Mutations in a minibinder directed at ribosome maturation factor RimM

The surface covered by the binder was a stretch of strands and loops, together with the amino terminus, on ribosome maturation factor RimM from a Saprospiraceae bacterium. It mixed exposed hydrophobic side chains with acidic ones. All structures and effects on binding described here were computed, and none was measured.

Target sequence: MLEQVCIGKILKATGSQGAVKVQLEAAWEDLGDQLPVVLLDLEGDRVPFFIEESHFADTWIWKFEDMNSPEEAKTIGLAPIYALKSDLPKNRREISEPSDFSFLTGWKILDIQGNLIGQIDEVRLFPEQWMAILTIDGTERMIPIVEEFIQSIDETKQSILMKLPEGLLDL

Starting binder sequence: MKFISLPKLIKFINYLIENTKDEELKKELIKFGDKIYKEGEKHPDDEEIYFELFKELMKAFEK

Structure prediction before any mutation:
């Protein structure tokens, strides 16, 4: 209903008028002047802040309503920034939502013939590489989650059609 | 301190009402807006009450 997506974080107060520097995640960086309201995580509570002005210099700079001094701007610290899911473009949500691929848990991986390779038991981040962990014939296997392998994604069936390099599953 | 003023709370709930496409959710948001308005009449200067009402809103409408 009120699903929220983390889109970045506050960096610091800037200027004399209560503006703040913001770092948005790469997937959301072009939305810096598109959002009317965001929610800041202030010690576990998601508090709404309306954006009255935005501009880009070397990063996004936002001026929030009701935040009119550097002292007020400093109170939000390095708060994580959330947007309402309904305010975000749907296409990007499918591709950019996971810096965390955990939503694929329980999904099926199919080969290009449509045969079941396995069902994803867990998704885990190894050093700079997301891996789908599944059990094939009683043996644990890991498949890199990379664009090169993915032929199609079917959210309705919760399945991924993959073209895997020869020998990947033979480890 | 994490406060939400009554004007900000009203603005936020009106934003949600105007931007939701789910008619059942919209009805519940309007009911909540009426609750906020009634509490505002009783406690016009109590920012702690408005923060508690905001937290109640966020809990009630989590997925």

The starting binder had 63 residues and three helices. Each candidate was made from, and compared with, the best design so far, called the reference. Mutations always refer to the binder.

The first candidate changed lysine 2 to isoleucine and lysine 8 to arginine. Lys2 had no steady target contact, while Lys8, in helix 1, hydrogen-bonded to the backbone of target Pro48. The pair was predicted to be neutral and was not kept. Ile2 lay against target Leu42 and Glu43, and Arg8 traded the hydrogen bond for packing on target Phe49 and Phe50.

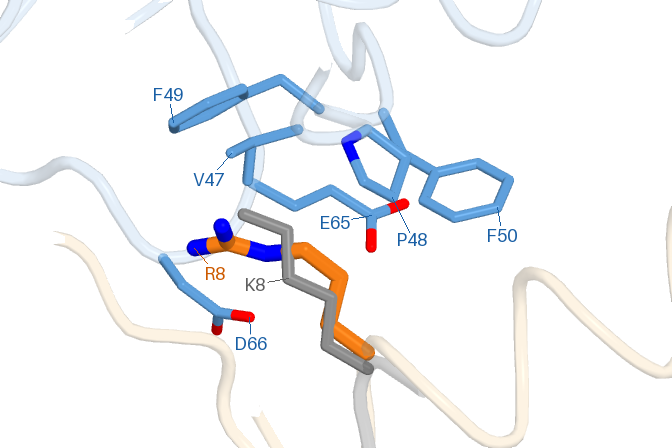
Lysine 8 to arginine near target Pro48, Phe49 and Phe50, with the old side chain gray, the new one orange and target residues blue. Here and below, any dashes link polar atoms that lie close in one sampled model; the text follows the consensus of the predictions, so the two can differ.

Lysine 8 to alanine was then combined with leucine 16 to histidine, a helix 1 site that rested on target Leu2 and Leu84. This candidate was far less likely to bind, by the model, and could not be placed on the target with confidence. Losing the Pro48 hydrogen bond or putting a polar ring between leucines could each have been responsible.

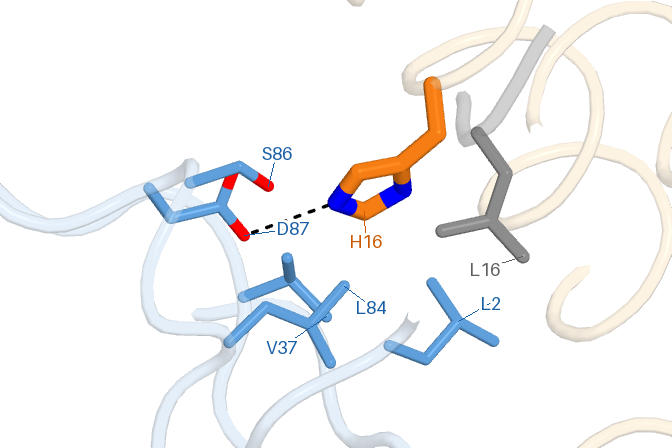
Leucine 16 to histidine near target Leu2 and Leu84.

In helix 2, leucine 25, which touched target Met1, was changed to glutamate. The mutation was predicted to be harmless but brought no gain. Glu25 still lay against Met1, suggesting that this contact did not require a hydrophobic residue.

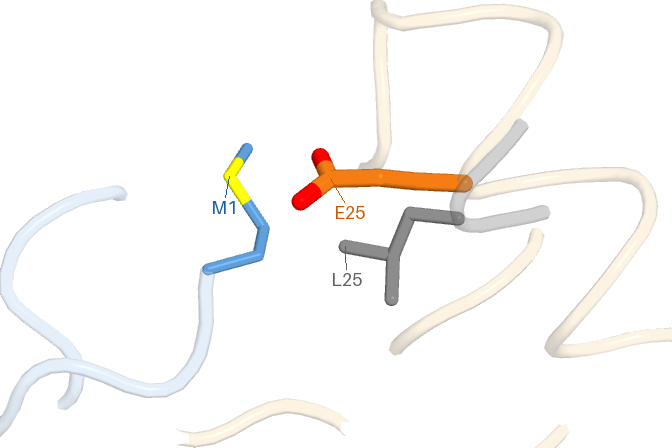
Leucine 25 to glutamate beside target Met1.

Lysine 8 to arginine was next made alone, replacing the hydrogen-bond donor to target Pro48. It came out level in the prediction. Arg8 again lay on target Phe49 and Phe50, and this packing may have offset the missing bond.

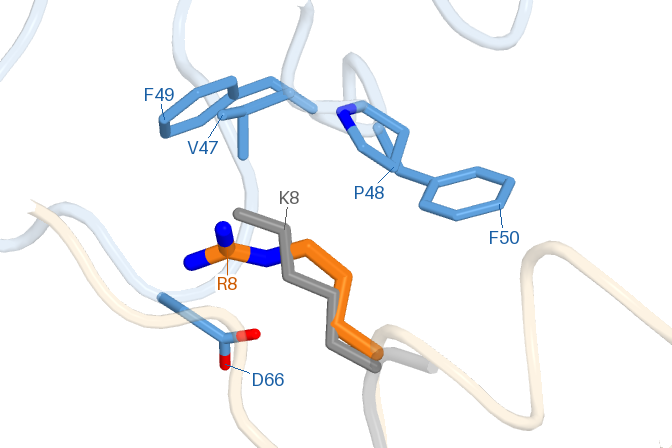
Lysine 8 to arginine near target Val47, Pro48, Phe49 and Phe50.

Lysine 63 to arginine altered the binder's terminal residue, which formed a salt bridge with target Glu3. Predicted binding was essentially unchanged. Arg63 only grazed target Met1, and binder Phe3 gained contact with target Leu42. The salt bridge appeared dispensable.

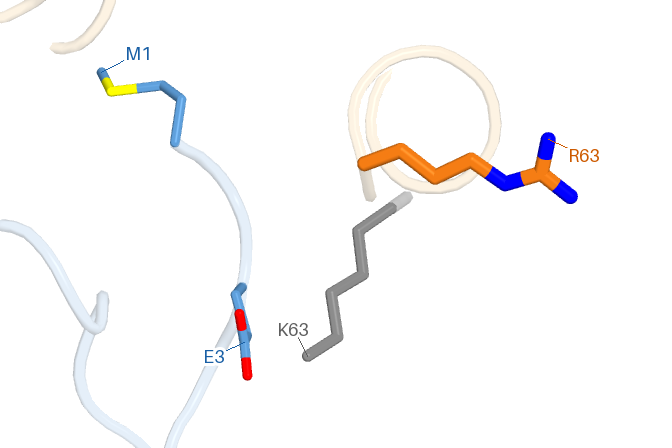
Lysine 63 to arginine near target Met1 and Glu3.

Leucine 16 to tyrosine placed a larger residue at the site touching target Leu2 and Leu84. The candidate underperformed in silico. Tyr16 left Leu2, packed on target Val37, Leu84 and Asp87, and hydrogen-bonded to Asp87. Despite some gains along helix 3, binder Tyr15 lost target Val37 and Phe50, and Lys8 lost its hydrogen bond. The new ring probably crowded its neighbor away from the surface.

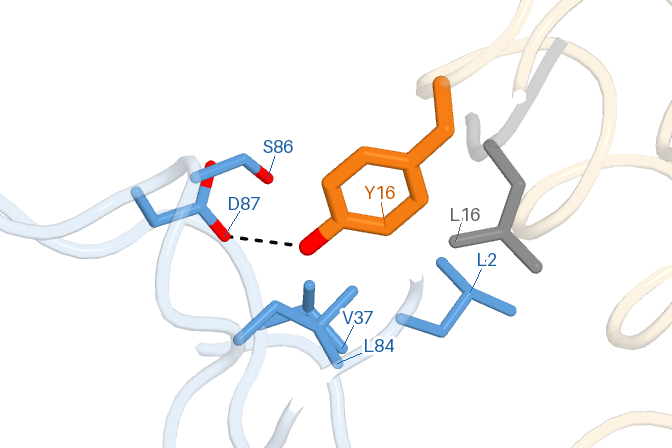
Leucine 16 to tyrosine near target Leu2, Val37, Leu84 and Asp87.

Another candidate combined lysine 2 to phenylalanine, tyrosine 15 to phenylalanine, leucine 25 to proline and methionine 58 to phenylalanine. Tyr15, in helix 1, had covered target Pro36, Val37, Phe50, Leu84 and Asp87, hydrogen-bonding to Asp87. Lys2 was free, Leu25 touched target Met1, and Met58 brushed target Leu2, Gln4, Leu39 and Arg46. The set was predicted to be deleterious. Phe2 reached target Leu42 and Glu43, and Phe58 packed on target Leu2 and Leu39, but Phe15 lost Leu84 and Asp87, and Pro25 lost Met1. The missing hydroxyl and a proline within a helix were both plausible causes.

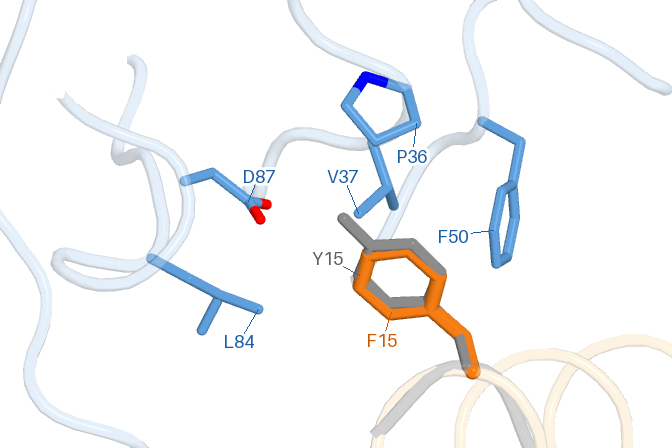
Tyrosine 15 to phenylalanine near target Pro36, Val37, Phe50, Leu84 and Asp87.

Phenylalanine 61 to methionine altered a helix 3 residue that packed on target Leu2 and shared a backbone hydrogen bond with it. The model found binding about equally likely. Met61 kept the packing without the bond, while binder Phe12 reached target Leu39 and binder Leu25 reached target Leu2. A flexible hydrophobic side chain apparently sufficed here.

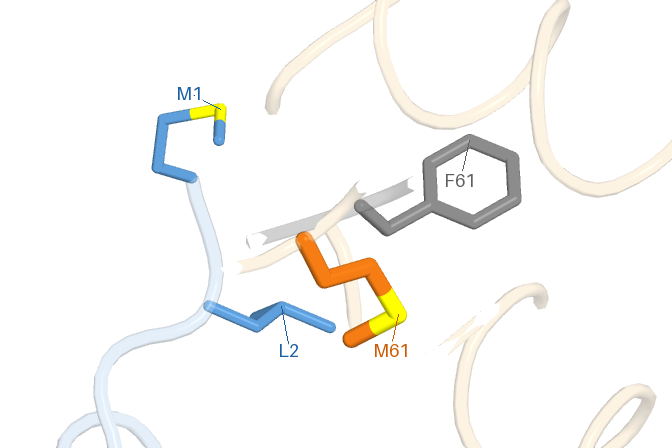
Phenylalanine 61 to methionine beside target Met1 and Leu2.

Phenylalanine 12, which lay in helix 1 against target Val37, Pro48 and Phe50, was changed to leucine. This was predicted to be harmful. Leu12 no longer reached Val37, and binder Tyr15 lost target Phe50 and Leu84. The smaller side chain probably filled the patch less well and gave its neighbor less support.

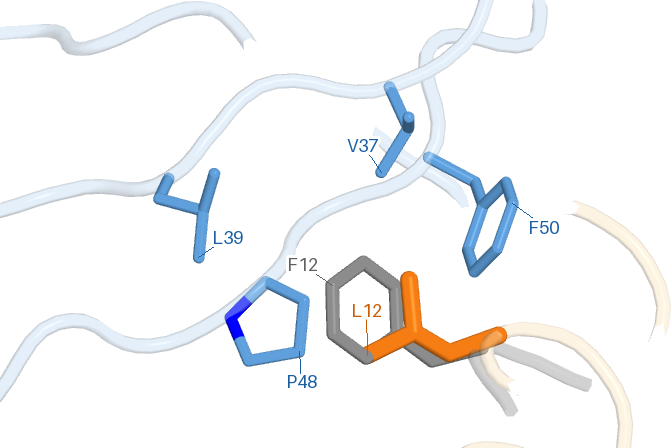
Phenylalanine 12 to leucine near target Val37, Pro48 and Phe50.

Lysine 2 to isoleucine was tested alone, at a loop position without a steady partner. The prediction was neutral, and the starting design remained the reference. Ile2 packed on target Leu42 and Glu43, a peripheral contact that seemed to add little.

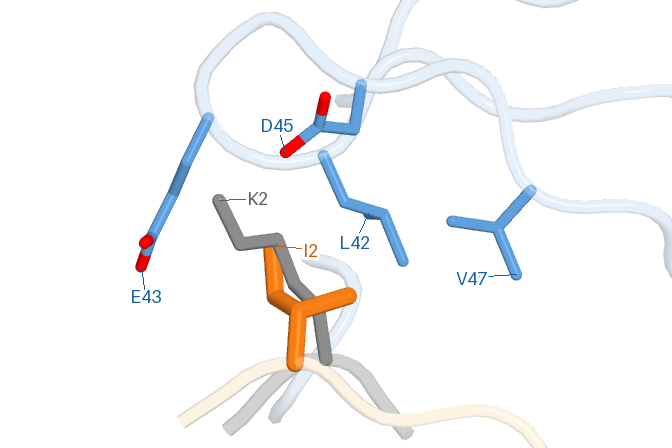
Lysine 2 to isoleucine near target Leu42 and Glu43.

Phenylalanine 3 to asparagine, tyrosine 15 to asparagine, leucine 25 to phenylalanine and lysine 55 to arginine were introduced together. Phe3 had no steady partner, Tyr15 spanned the target from Pro36 to Asp87, Leu25 touched target Met1, and Lys55 skimmed target Asp45. The candidate came out behind in the prediction. Asn3 stayed free, Phe25 added target Leu2, and Arg55 formed a salt bridge with Asp45, but Asn15 made only glancing contacts. Binder Lys8 and Phe54 also lost interactions. Removal of the tyrosine ring was a likely cause, though it was not isolated.

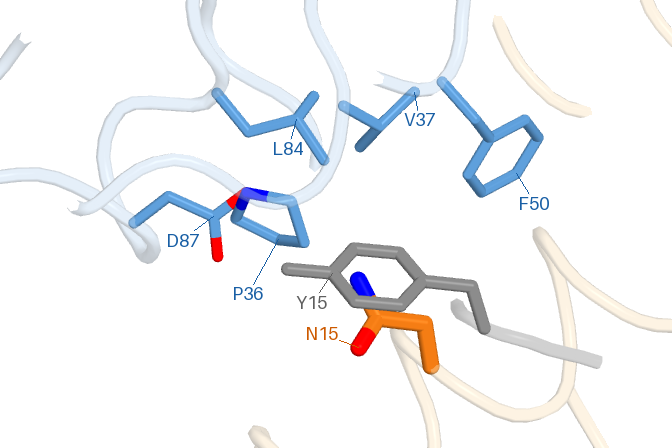
Tyrosine 15 to asparagine near target Pro36, Val37, Phe50 and Asp87.

A further candidate carried phenylalanine 3 to leucine, isoleucine 4 to alanine, lysine 11 to serine and glutamate 62 to arginine. Ile4 had packed on target Pro48, and Lys11, in helix 1, had lain on target Phe50 while forming a salt bridge with target Glu65. Phe3 was free and Glu62 grazed target Met1. Binding became less likely, by the model. Ala4 lost Pro48, Ser11 kept only Phe50, and neither Leu3 nor Arg62 found a partner. The Lys8 hydrogen bond also disappeared. Shortening positions 4 and 11 may have loosened this part of the interface.

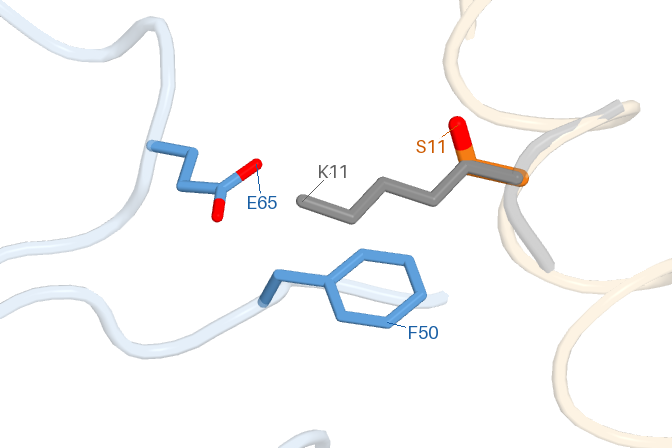
Lysine 11 to serine near target Phe50 and Glu65.

Phenylalanine 12 to glutamate put a charge at the site contacting target Val37, Pro48 and Phe50. The mutation was predicted to be deleterious. Glu12 lost Val37, binder Tyr15 lost target Leu84, and binder Phe54 lost target Arg46 and Val47. Since leucine had also fallen short, the site appeared to need a large ring as well as hydrophobicity.

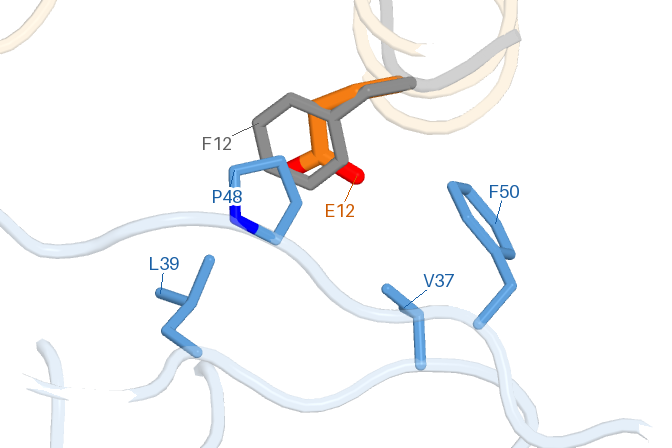
Phenylalanine 12 to glutamate near target Val37, Pro48 and Phe50.

In helix 3, phenylalanine 54, which rested on target Arg46, Val47 and Pro48, was changed to leucine. This candidate outperformed in silico and became the reference. Leu54 kept Val47 and Pro48 but released Arg46. Binder Phe51 gained Val47, Lys55 reached target Asp45, and Phe12 shifted from target Val37 to Leu39. The smaller residue may have let helix 3 settle more closely against the strand.

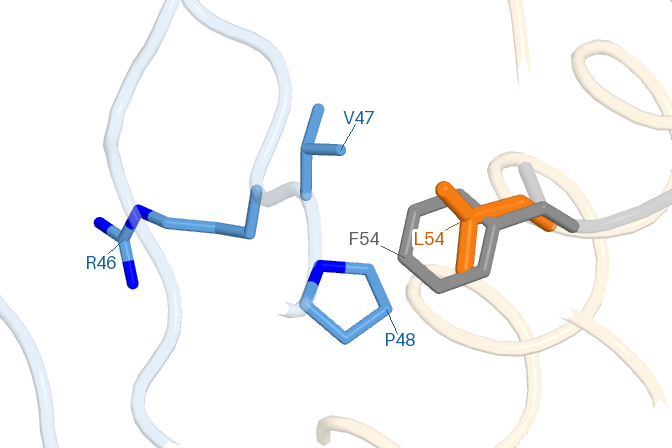
Phenylalanine 54 to leucine near target Arg46, Val47 and Pro48.

Lysine 63, which now only brushed target Met1, was changed to tyrosine. The effect was predicted to be neutral, so the mutation was not retained. Tyr63 packed on Met1, but the exposed chain end again seemed to matter little.

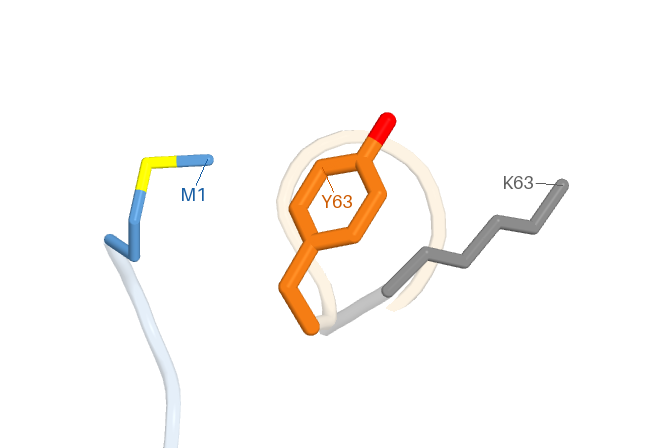
Lysine 63 to tyrosine beside target Met1.

Asparagine 19 to lysine was paired with phenylalanine 51 to leucine. Asn19, in helix 1, had no steady contact, and Phe51, in helix 3, lay on target Asp45 and Val47. The pair was predicted to be beneficial and was carried forward. Lys19 formed a salt bridge with target Asp87 and a hydrogen bond with target Ser86, while Leu51 kept only Asp45. Binder Lys2 now engaged Asp45 and the backbone of target Leu42, and Phe3 reached target Phe49, although Ile4, Phe12 and Tyr15 lost some packing. Added charge pairing may have explained the gain, but the mutations were not separated.

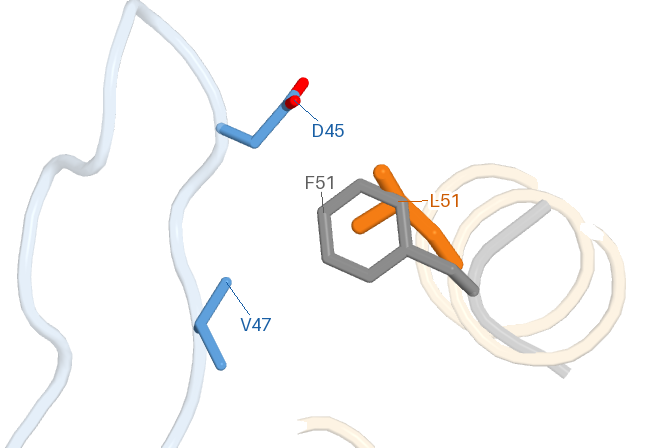
Phenylalanine 51 to leucine near target Asp45 and Val47.

Methionine 1 to serine, phenylalanine 3 to threonine, leucine 51 to phenylalanine and glutamate 62 to serine followed as a set. Binder Met1 and Glu62 had no steady partners, Phe3 lay on target Phe49, Met67, Glu72 and Ile76, and Leu51 touched target Asp45. The candidate came out ahead in the prediction and became the reference. Ser1 and Thr3 made no steady contact, the restored Phe51 regained target Val47, and Ser62 hydrogen-bonded to target Gln4. Binder Ile4 and Phe12 recovered target Pro48 and Leu39, respectively, and Lys2 added a bond to the backbone of target Glu43. Lys19 lost its bond to target Ser86, and Lys55 its salt bridge with Asp45. Better seating of the central residues may have outweighed these losses, though no single mutation could be credited.

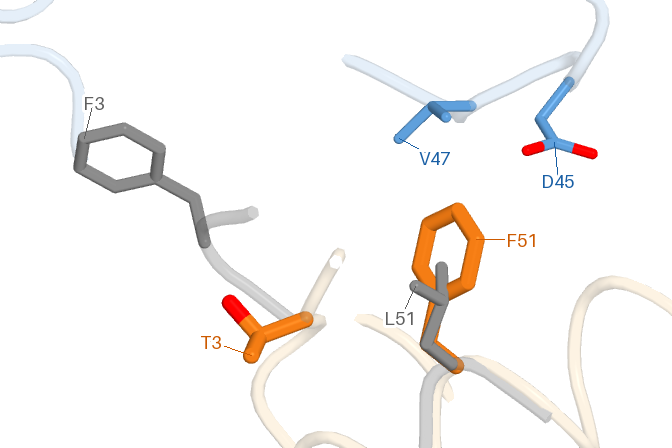
Phenylalanine 3 to threonine and leucine 51 to phenylalanine, with target Asp45 and Val47 drawn and the old binder laid onto the new pose.

Lysine 8 to arginine was revisited alongside glutamate 47 to aspartate. Lys8 still bonded to the backbone of target Pro48, and binder Glu47 had no steady contact. The changes were predicted to be harmless, without benefit, and were not kept. Arg8 retained the bond and added packing on target Phe49 and Phe50, while Asp47 stayed free. Binder Lys21 came near target Lys90, and repulsion may have offset any gain.

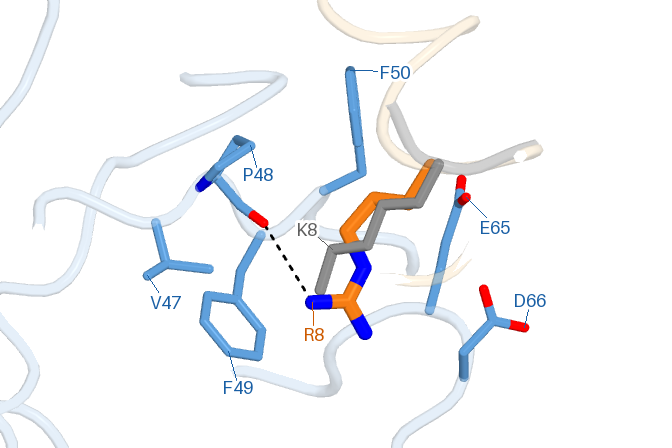
Lysine 8 to arginine near target Pro48, Phe49 and Phe50.

Lysine 2 to tyrosine was combined with lysine 11 to isoleucine. Lys2 now bonded to the backbone of target Leu42 and Glu43 and paired with target Asp45, while Lys11 lay on target Phe50 and paired with target Glu65. The candidate fell far behind in the prediction. Tyr2 retained only packing on Leu42, and Ile11 only packing on Phe50. Removing positive charges from an acidic surface was the likely cause, although each mutation's share was unknown.

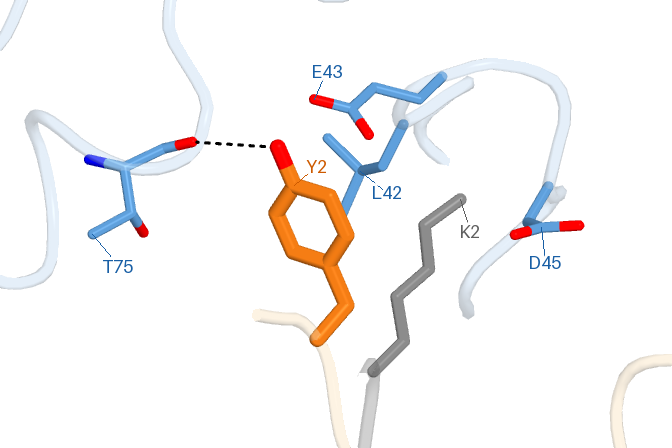
Lysine 2 to tyrosine near target Leu42, Glu43 and Asp45.

The best design carried methionine 1 to serine, phenylalanine 3 to threonine, asparagine 19 to lysine, phenylalanine 54 to leucine and glutamate 62 to serine. It had a confidently modelled interface and far outperformed the starting binder in silico.

Final binder sequence: SKTISLPKLIKFINYLIEKTKDEELKKELIKFGDKIYKEGEKHPDDEEIYFELLKELMKAFSK

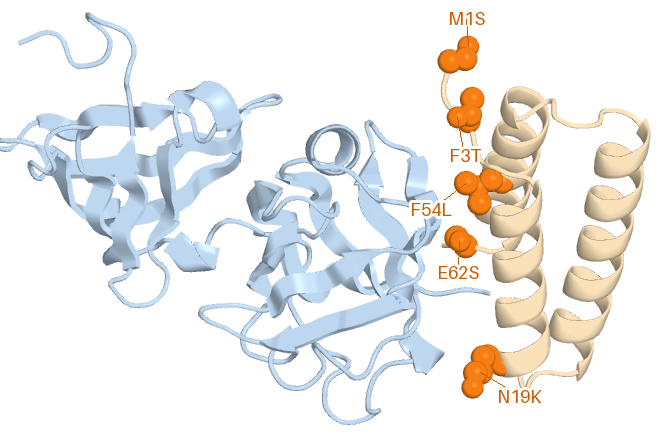
The final complex, with the target pale blue, the binder pale orange and side chains that differ from the start shown as orange spheres.

Overall, the predictions favored a closely fitted hydrophobic center on target Val37, Leu39, Val47, Pro48, Phe50 and Leu84. On the binder, this meant phenylalanine at position 12, leucine at 16 and leucine in preference to phenylalanine at 54, the best-supported choices. Tyr15, bonded to target Asp87, and the packing of Ile4 and Phe51 also appeared useful, though they were changed only in combinations. Around this center, the predictions favored lysines at binder positions 2 and 11, facing target Asp45 and Glu65, and either lysine or arginine at 8, beside target Pro48. Binder positions 25, 61 and 63 tolerated the single substitutions tried. The changes to avoid, by the model, were a smaller or charged residue at 12, a bulky ring at 16, and combinations that removed Tyr15 or the lysines paired with the target's acidic residues.